Interviewer: The target is a TusA family sulfurtransferase from Poseidonia, with this sequence: MAEKKSEVKATHRLDVLGFYCPVPVVKTRQTLHKLTNGDVLEVLADDPETLHDMPLLLNRSQHQLLGIVNENGEIRFTIEVIK

The starting design is a 69-residue minibinder: GPPPGGPTDTDLVMEMSKEDRAFLRDSVIAGDLSKETLEKIRAAMERAVKKRPLLRAAMDEMMRELEDQ

Predicted starting complex, target first:
């Protein structure tokens, strides 16, 4: 199996490690408001509630959740900003 | 600019009750930040600020960002 190529490069990163619900989703919303169409936001979180909350947040927006990587208690969300 | 080492929005939400935090979360997720909902969020944050007045700056900043549409 060929190694997955990184097709999307993050233009911005939001580090919310160590923060509890609802801070990660609040900060993600705030950050997405500041970004521009075509930006790619990488959010790094370790609160397991984000696995539930982040997709719900993004499903109600125009932005697109490109992927979730959950390894060793750290969760990385990749989001395409669509405005 | 970044806050000058005072309380952050993390400190604010951690002072809020579990019920108030859940209301904030659900409101943000739903995308329903009507005037009525923002007033309820403000009231929830005012309860935390009453316990810890130094949180007011964090509250004002978070409310400003939530009101920005």
């Amino acid at each position: 199996m060929a190694e997955k190529k990184s097709e999307v490069k993050a233009t911005h990163r939001l580090d919310v490690l160590g923060f509890y619900c609802p801070v990660p989703v609040v900060k993600t919303r705030q950050t997405l408001h500041k970004l521009t169409n075509g930006d790619v936001l990488e959010v790094l979180a370790d609160d397991p509630e984000t696995l539930h909350d982040m997709p719900l947040l993004l499903n109600r927006s125009q932005h697109q959740l490109l992927g979730i990587v959950n390894e060793n208690g750290e969760i990385r969300f990749t989001i395409e900003v669509i405005k | 600019g970044p806050p000058p080492g005072g309380p952050t929005d993390t400190d604010l939400v951690m002072e809020m009750s579990k019920e108030d935090r859940a209301f904030l979360r659900d409101s943000v997720i739903a995308g329903d930040l009507s005037k009525e909902t923002l007033e309820k969020i403000r009231a929830a944050m005012e309860r935390a600020v009453k316990k810890r007045p130094l949180l007011r700056a964090a509250m004002d900043e978070m409310m400003r960002e939530l009101e920005d549409q």

Where do they meet?

Designer: The binder covers a target loop, F19 through P22, and the adjoining helical surface, where the hydrophobic V23, V26 and L56 lie among the polar K27, R29, Q30 and D53. The binder's first helix sits by the loop, its second stretches from P22 toward D53 and L56, and its fourth meets V26 and Q30. Every structure and outcome here is a computer prediction rather than a measurement.

Interviewer: Judge the binder's E65I variant: does binding to the target drop?

Designer: No, predicted binding holds steady. Glutamate 65, in the fourth helix, rests against target Q30, and isoleucine does the same, while binder L24 loses touch with target V26. The charge seems dispensable, but the substitution brings no advantage, so the starting design remains the running best.

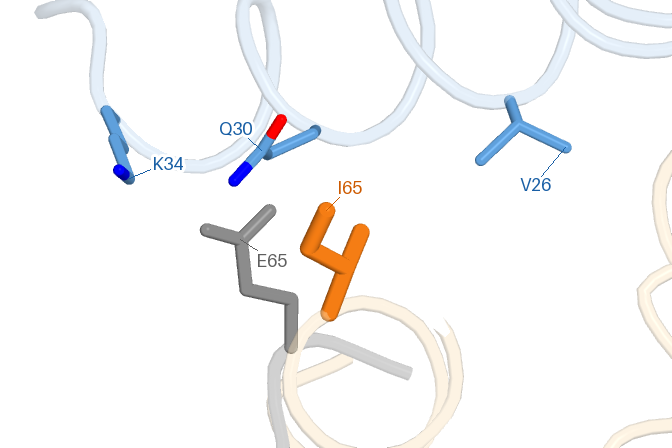
E65I near target V26, Q30 and K34, with the old side chain gray, the new one orange and the target's residues blue. These views use one predicted model apiece and draw its polar contacts as dashes; the text follows the consensus of the predictions, so the two can differ.

Interviewer: Do V13T, R25E and D68E strengthen the binder's hold?

Designer: No, modelled binding gets weaker. In the second helix, R25 lies against target C21, P22 and D53. Glutamate still reaches C21 and P22 but puts a negative charge beside D53, so repulsion is a plausible cause. T13 keeps target V23 and adds P22, and loop position 68 only grazes the target either way. I can't separate their effects, and all are dropped.

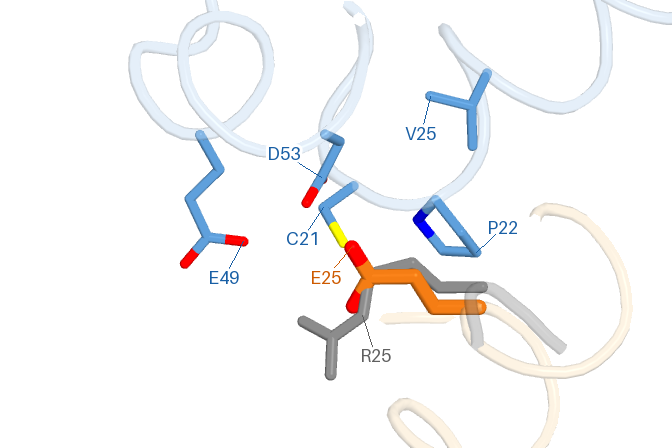
R25E with target C21, P22, E49 and D53.

Interviewer: With R21L, I29Y and E65Y, would you call the result a stronger or weaker binder?

Designer: Far weaker, by prediction. Originally binder R21 meets target P22, I29 meets D53 and L56, and E65 meets Q30. The variant has no reliable placement, so there are no new contacts to interpret. Tyrosine may be too bulky at 29, but that is conjecture. We keep the starting design.

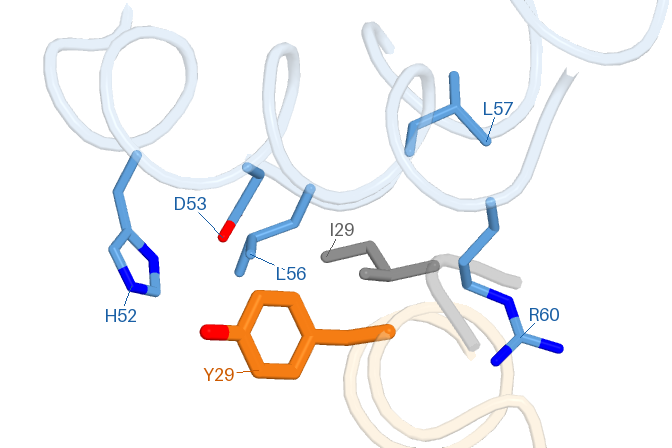
I29Y with target H52, D53, L56, L57 and R60.

Interviewer: Is L24P with A30M and D68N a gain-of-affinity combination?

Designer: No, it sharply reduces predicted affinity and is discarded. Binder L24 covers target P22 and V26, whereas A30 and D68 only skim the surface. How the variant would dock is uncertain. I suspect the proline, which lacks the backbone NH a helix needs and replaces a contacting leucine, though this step doesn't isolate it.

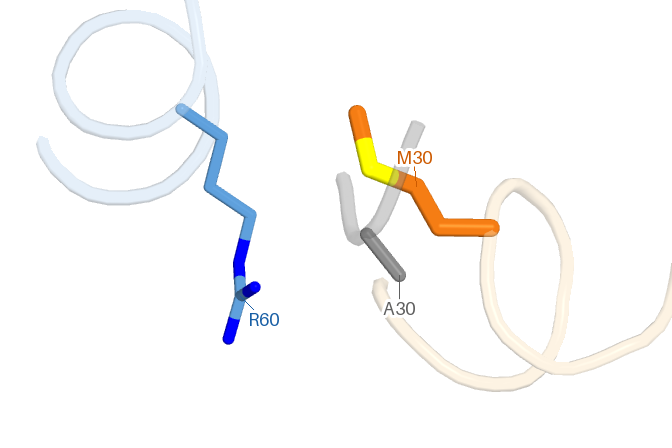
A30M near target R60, with the variant laid onto the earlier design's pose.

Interviewer: What's A30P likely to do to binding?

Designer: Likely diminish it. Alanine and proline both just brush target R60, and the backbone of binder G31 even gains a hydrogen bond to target R29. The contacts don't explain the decline, though proline may strain the end of the second helix. Alanine stays.

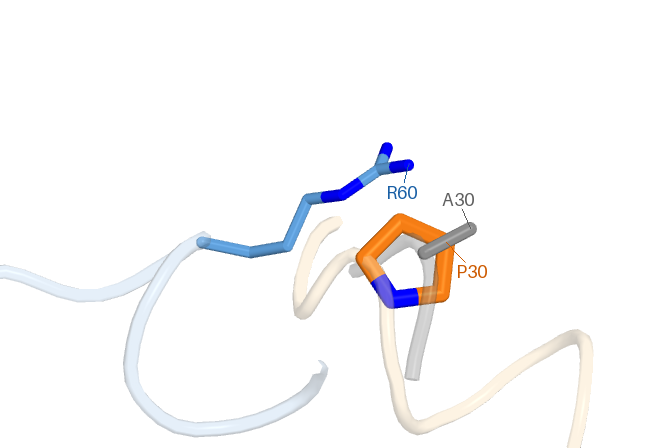
A30P beside target R60.

Interviewer: Would the T10N variant bind better or worse than the running best?

Designer: Far better, the prediction says. Threonine 10, in the first helix, simply leans on target F19. Asparagine lies against both F19 and Y20 and hydrogen-bonds to the backbone of G18 and Y20. Loops often leave backbone groups available, and asparagine's amide, which can both donate and accept hydrogen bonds, appears well placed to pair with them. The gain comes despite binder L24 slipping off target V26. This becomes the running best.

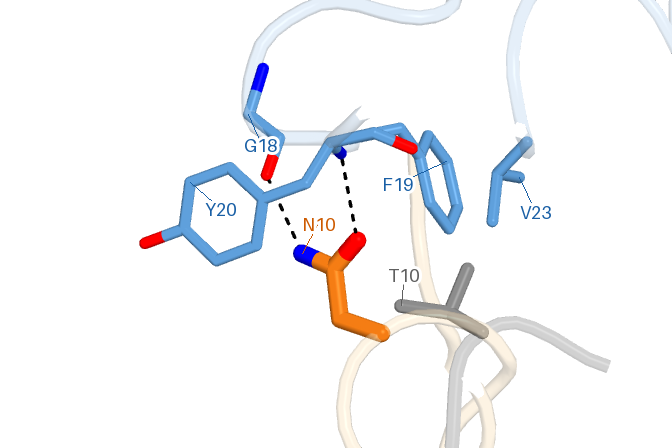
T10N with target G18, F19, Y20 and V23.

Interviewer: Judge V13F, R21Q and E65Q on that background: does binding drop?

Designer: Yes, computed binding drops steeply. Binder V13 now sits against target P22 and V23, but phenylalanine keeps only P22. Q21 gives up arginine's faint touch on the target loop, and binder R25 loses target D53. Q65 preserves the contacts with target Q30, and a new backbone hydrogen bond from binder D68 to target H33 doesn't compensate. Perhaps the ring is too large at 13. None of these is kept.

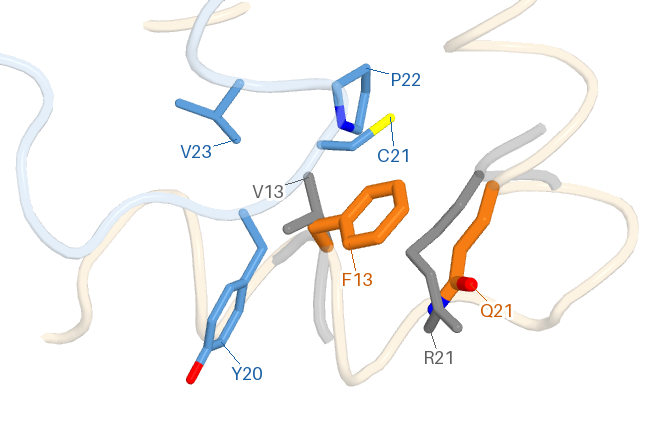
V13F and R21Q with target Y20, C21, P22 and V23.

Interviewer: Do N10S, L24R and E65Q tighten the binder's grip?

Designer: No, binding is predicted to be much weaker, with no trustworthy bound arrangement. Serine may be too short to reproduce asparagine's bonds to the target loop, and arginine at 24 brings a charge to where leucine meets the nonpolar target P22. Either could matter, and I can't exclude E65Q. The running best stands.

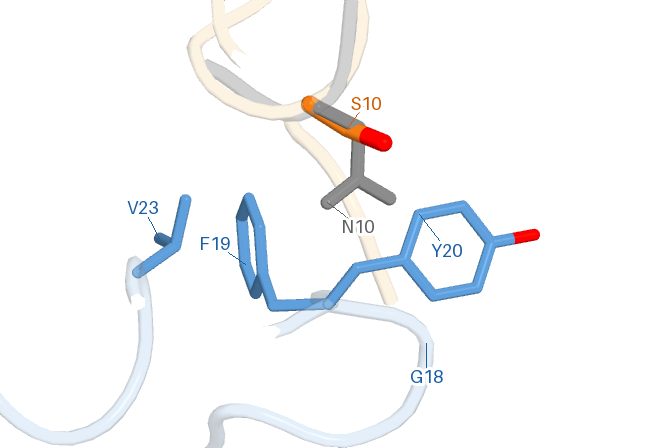
N10S near target G18, F19, Y20 and V23, with the variant laid onto the earlier design's pose.

Interviewer: If K51E were made, would the binder be stronger or weaker?

Designer: Neither; expected binding is comparable to before. Position 51 is in the third helix, and neither lysine nor glutamate makes lasting contact with the target, which probably explains why reversing the charge matters so little. Lysine stays.

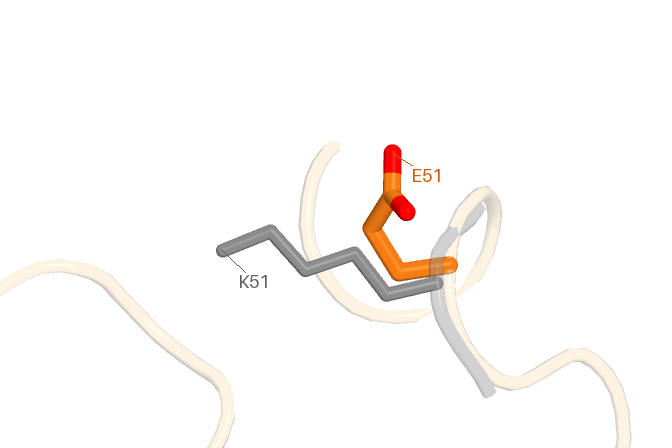
K51E, with no target residue close enough to be drawn.

Interviewer: Is L66W a gain-of-affinity substitution?

Designer: No, it reduces modelled affinity. Leucine 66, in the fourth helix, lightly touches target V26, R29 and Q30, while tryptophan presses against V26 and Q30. Binder L24 and L33 also gain contact with target V26 and R29, respectively, but binder A30 loses its backbone hydrogen bond to target R60. The large ring may shift how the binder sits, so added contact needn't mean a better fit. We keep leucine.

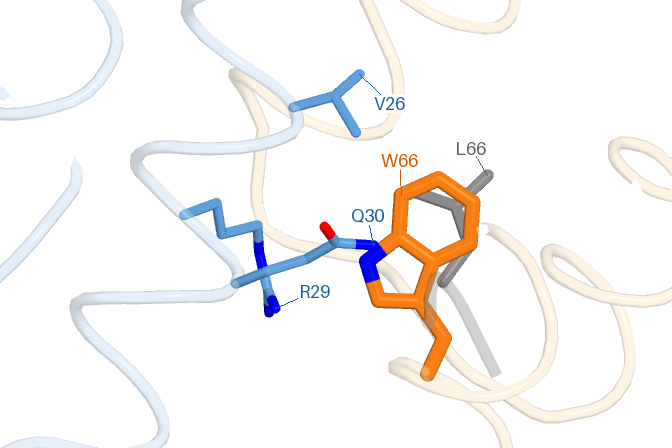
L66W with target V26, R29 and Q30.

Interviewer: What are V28K, M62L and L66E likely to do?

Designer: Likely diminish binding greatly. Binder V28, in the second helix, nestles against target V25, V26 and R29, while M62 and L66 make only glancing contact. The variant can't be placed with confidence. Lysine at 28 would put a positive charge among valines and near an arginine, which looks unfavorable, but the other substitutions may contribute. All are set aside.

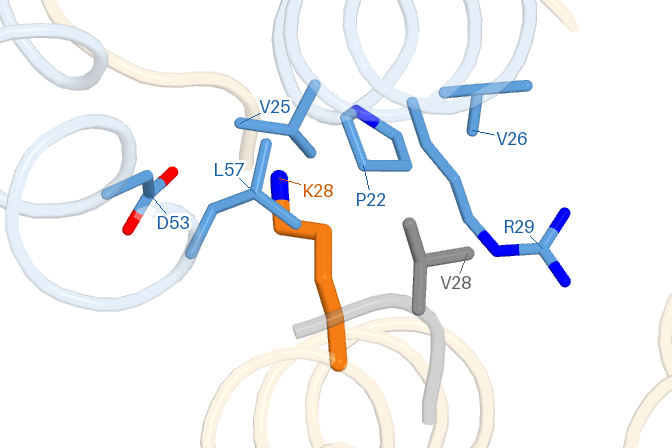
V28K near target V25, V26 and R29, with the variant laid onto the earlier design's pose.

Interviewer: Would R25H bind better or worse than the running best?

Designer: Neither; it is predicted to be about the same. Both side chains lie against target C21, P22 and D53. Histidine exchanges arginine's salt bridge to target E49 for a hydrogen bond to D53, and binder I29, L33 and L66 pick up some packing. Those changes may cancel out. Arginine is retained.

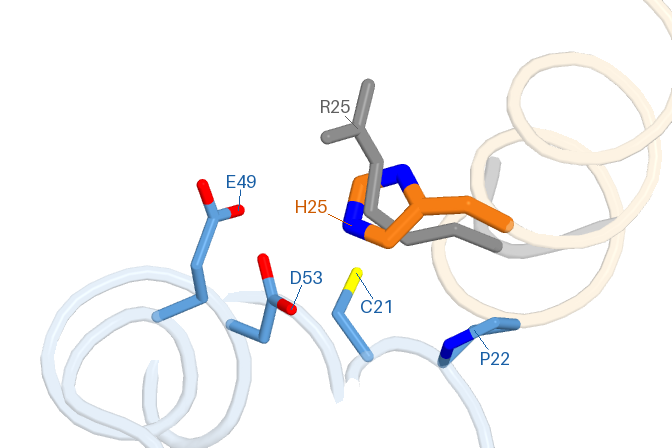
R25H with target C21, P22, E49 and D53.

Interviewer: Judge L24F: does binding drop?

Designer: No, it holds steady in the prediction. Leucine here reaches target P22, and phenylalanine spans P22 and V26. Binder L33 gains target R29 and the D68 backbone bonds to target Q30, but binder E65 stops packing against Q30. The ring seems to fit without a net benefit, so the running best is unchanged.

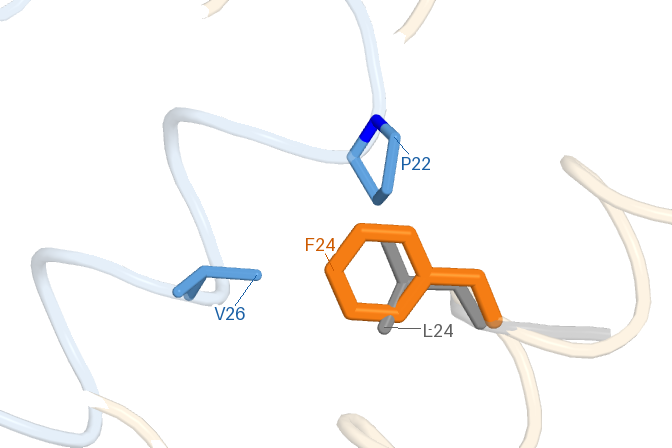
L24F with target P22 and V26.

Interviewer: Do P2S, I29L and L33M strengthen binding?

Designer: No, computed binding stays roughly where it was. Leucine at 29 keeps target D53 and L56 and adds V25 and L57, while binder R25 gains a hydrogen bond to target H52 and a salt bridge to D53. In the binder's loops, position 2 loses a marginal contact and 33 still just brushes target R29. The contacts don't explain the lack of improvement, and nothing is carried forward.

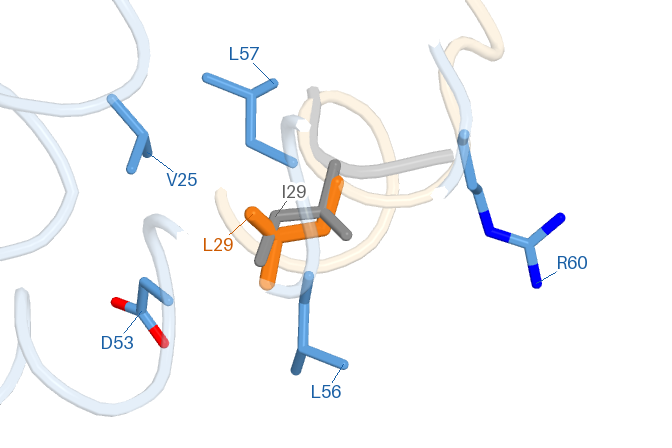
I29L with target V25, D53, L56 and L57.

Interviewer: With D9L, L24F and E65M, would you call the binder stronger or weaker?

Designer: Stronger, as modelled. In the first helix, D9 touches target V23 and forms a salt bridge with K27; leucine gives up the bridge and covers F19 and V23. F24 again spans target P22 and V26. Where E65 meets only target Q30, methionine lies along V26, K27 and Q30, though the backbone hydrogen bond to Q30 goes. Binder R21 also gains a hydrogen bond to the backbone of target C21, and L33 and L66 settle against target R29 and V26.

Broader coverage of nonpolar surface is a reasonable explanation. L24F alone and E65I each made little difference, and neither D9L nor E65M appears alone, so the credit belongs to the set. All three enter the running best.

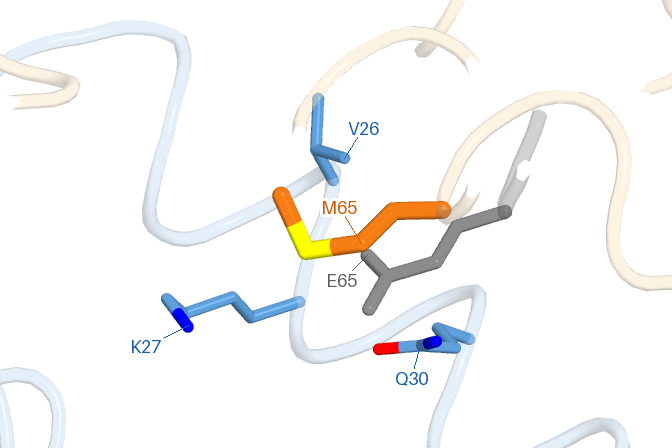
E65M with target V26, K27 and Q30.

Interviewer: Is L66Y a gain-of-affinity substitution?

Designer: No, predicted affinity falls. Binder L66 now rests on target V26, with a backbone hydrogen bond to R29. Tyrosine hardly reaches V26 and loses that bond, and binder L33 comes away from R29. Together with the tryptophan result, this suggests that large aromatics fit poorly here. Leucine stays.

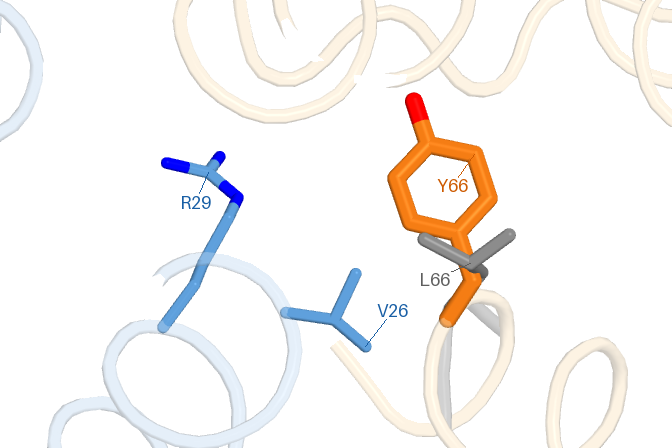
L66Y with target V26 and R29.

Interviewer: Which design is best overall?

Designer: The one carrying D9L, T10N, L24F and E65M, which has a confidently modelled interface and is predicted to bind far better than the start: GPPPGGPTLNDLVMEMSKEDRAFFRDSVIAGDLSKETLEKIRAAMERAVKKRPLLRAAMDEMMRMLEDQ

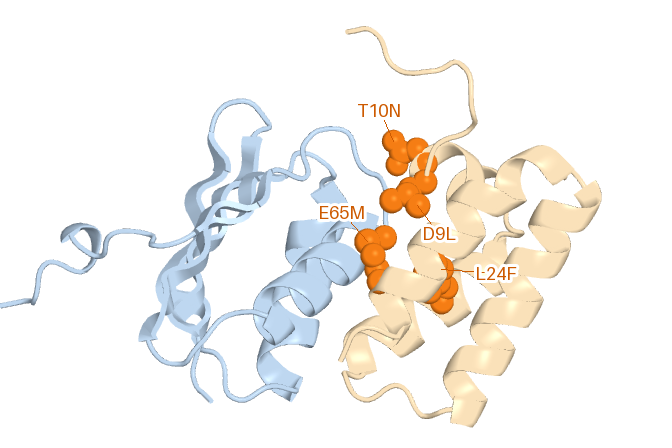
The whole final complex, with the target pale blue, the binder pale orange and the side chains that differ from the start as orange spheres.

Interviewer: So what does this target want from a binder?

Designer: Most clearly, the predictions favor asparagine at binder position 10, bonding to the backbone of target G18 and Y20. Around it they favor hydrophobic coverage: binder L9, V13 and M14 over target F19, Y20, P22 and V23, and binder F24, V28, M62, M65 and L66 around target V26. Leucine or phenylalanine serves at 24, and isoleucine or leucine appears acceptable at 29, facing target L56. On the polar side, binder R21 reaches the backbone of target C21, and arginine or histidine suits position 25, near the target's acidic E49 and D53.

They disfavor proline at binder position 30 and large aromatics at 66. More tentatively, since these substitutions come only in combinations, they argue against an acid at 25, proline at 24, positive charge at 24 or 28, and bulky rings at 13 or 29.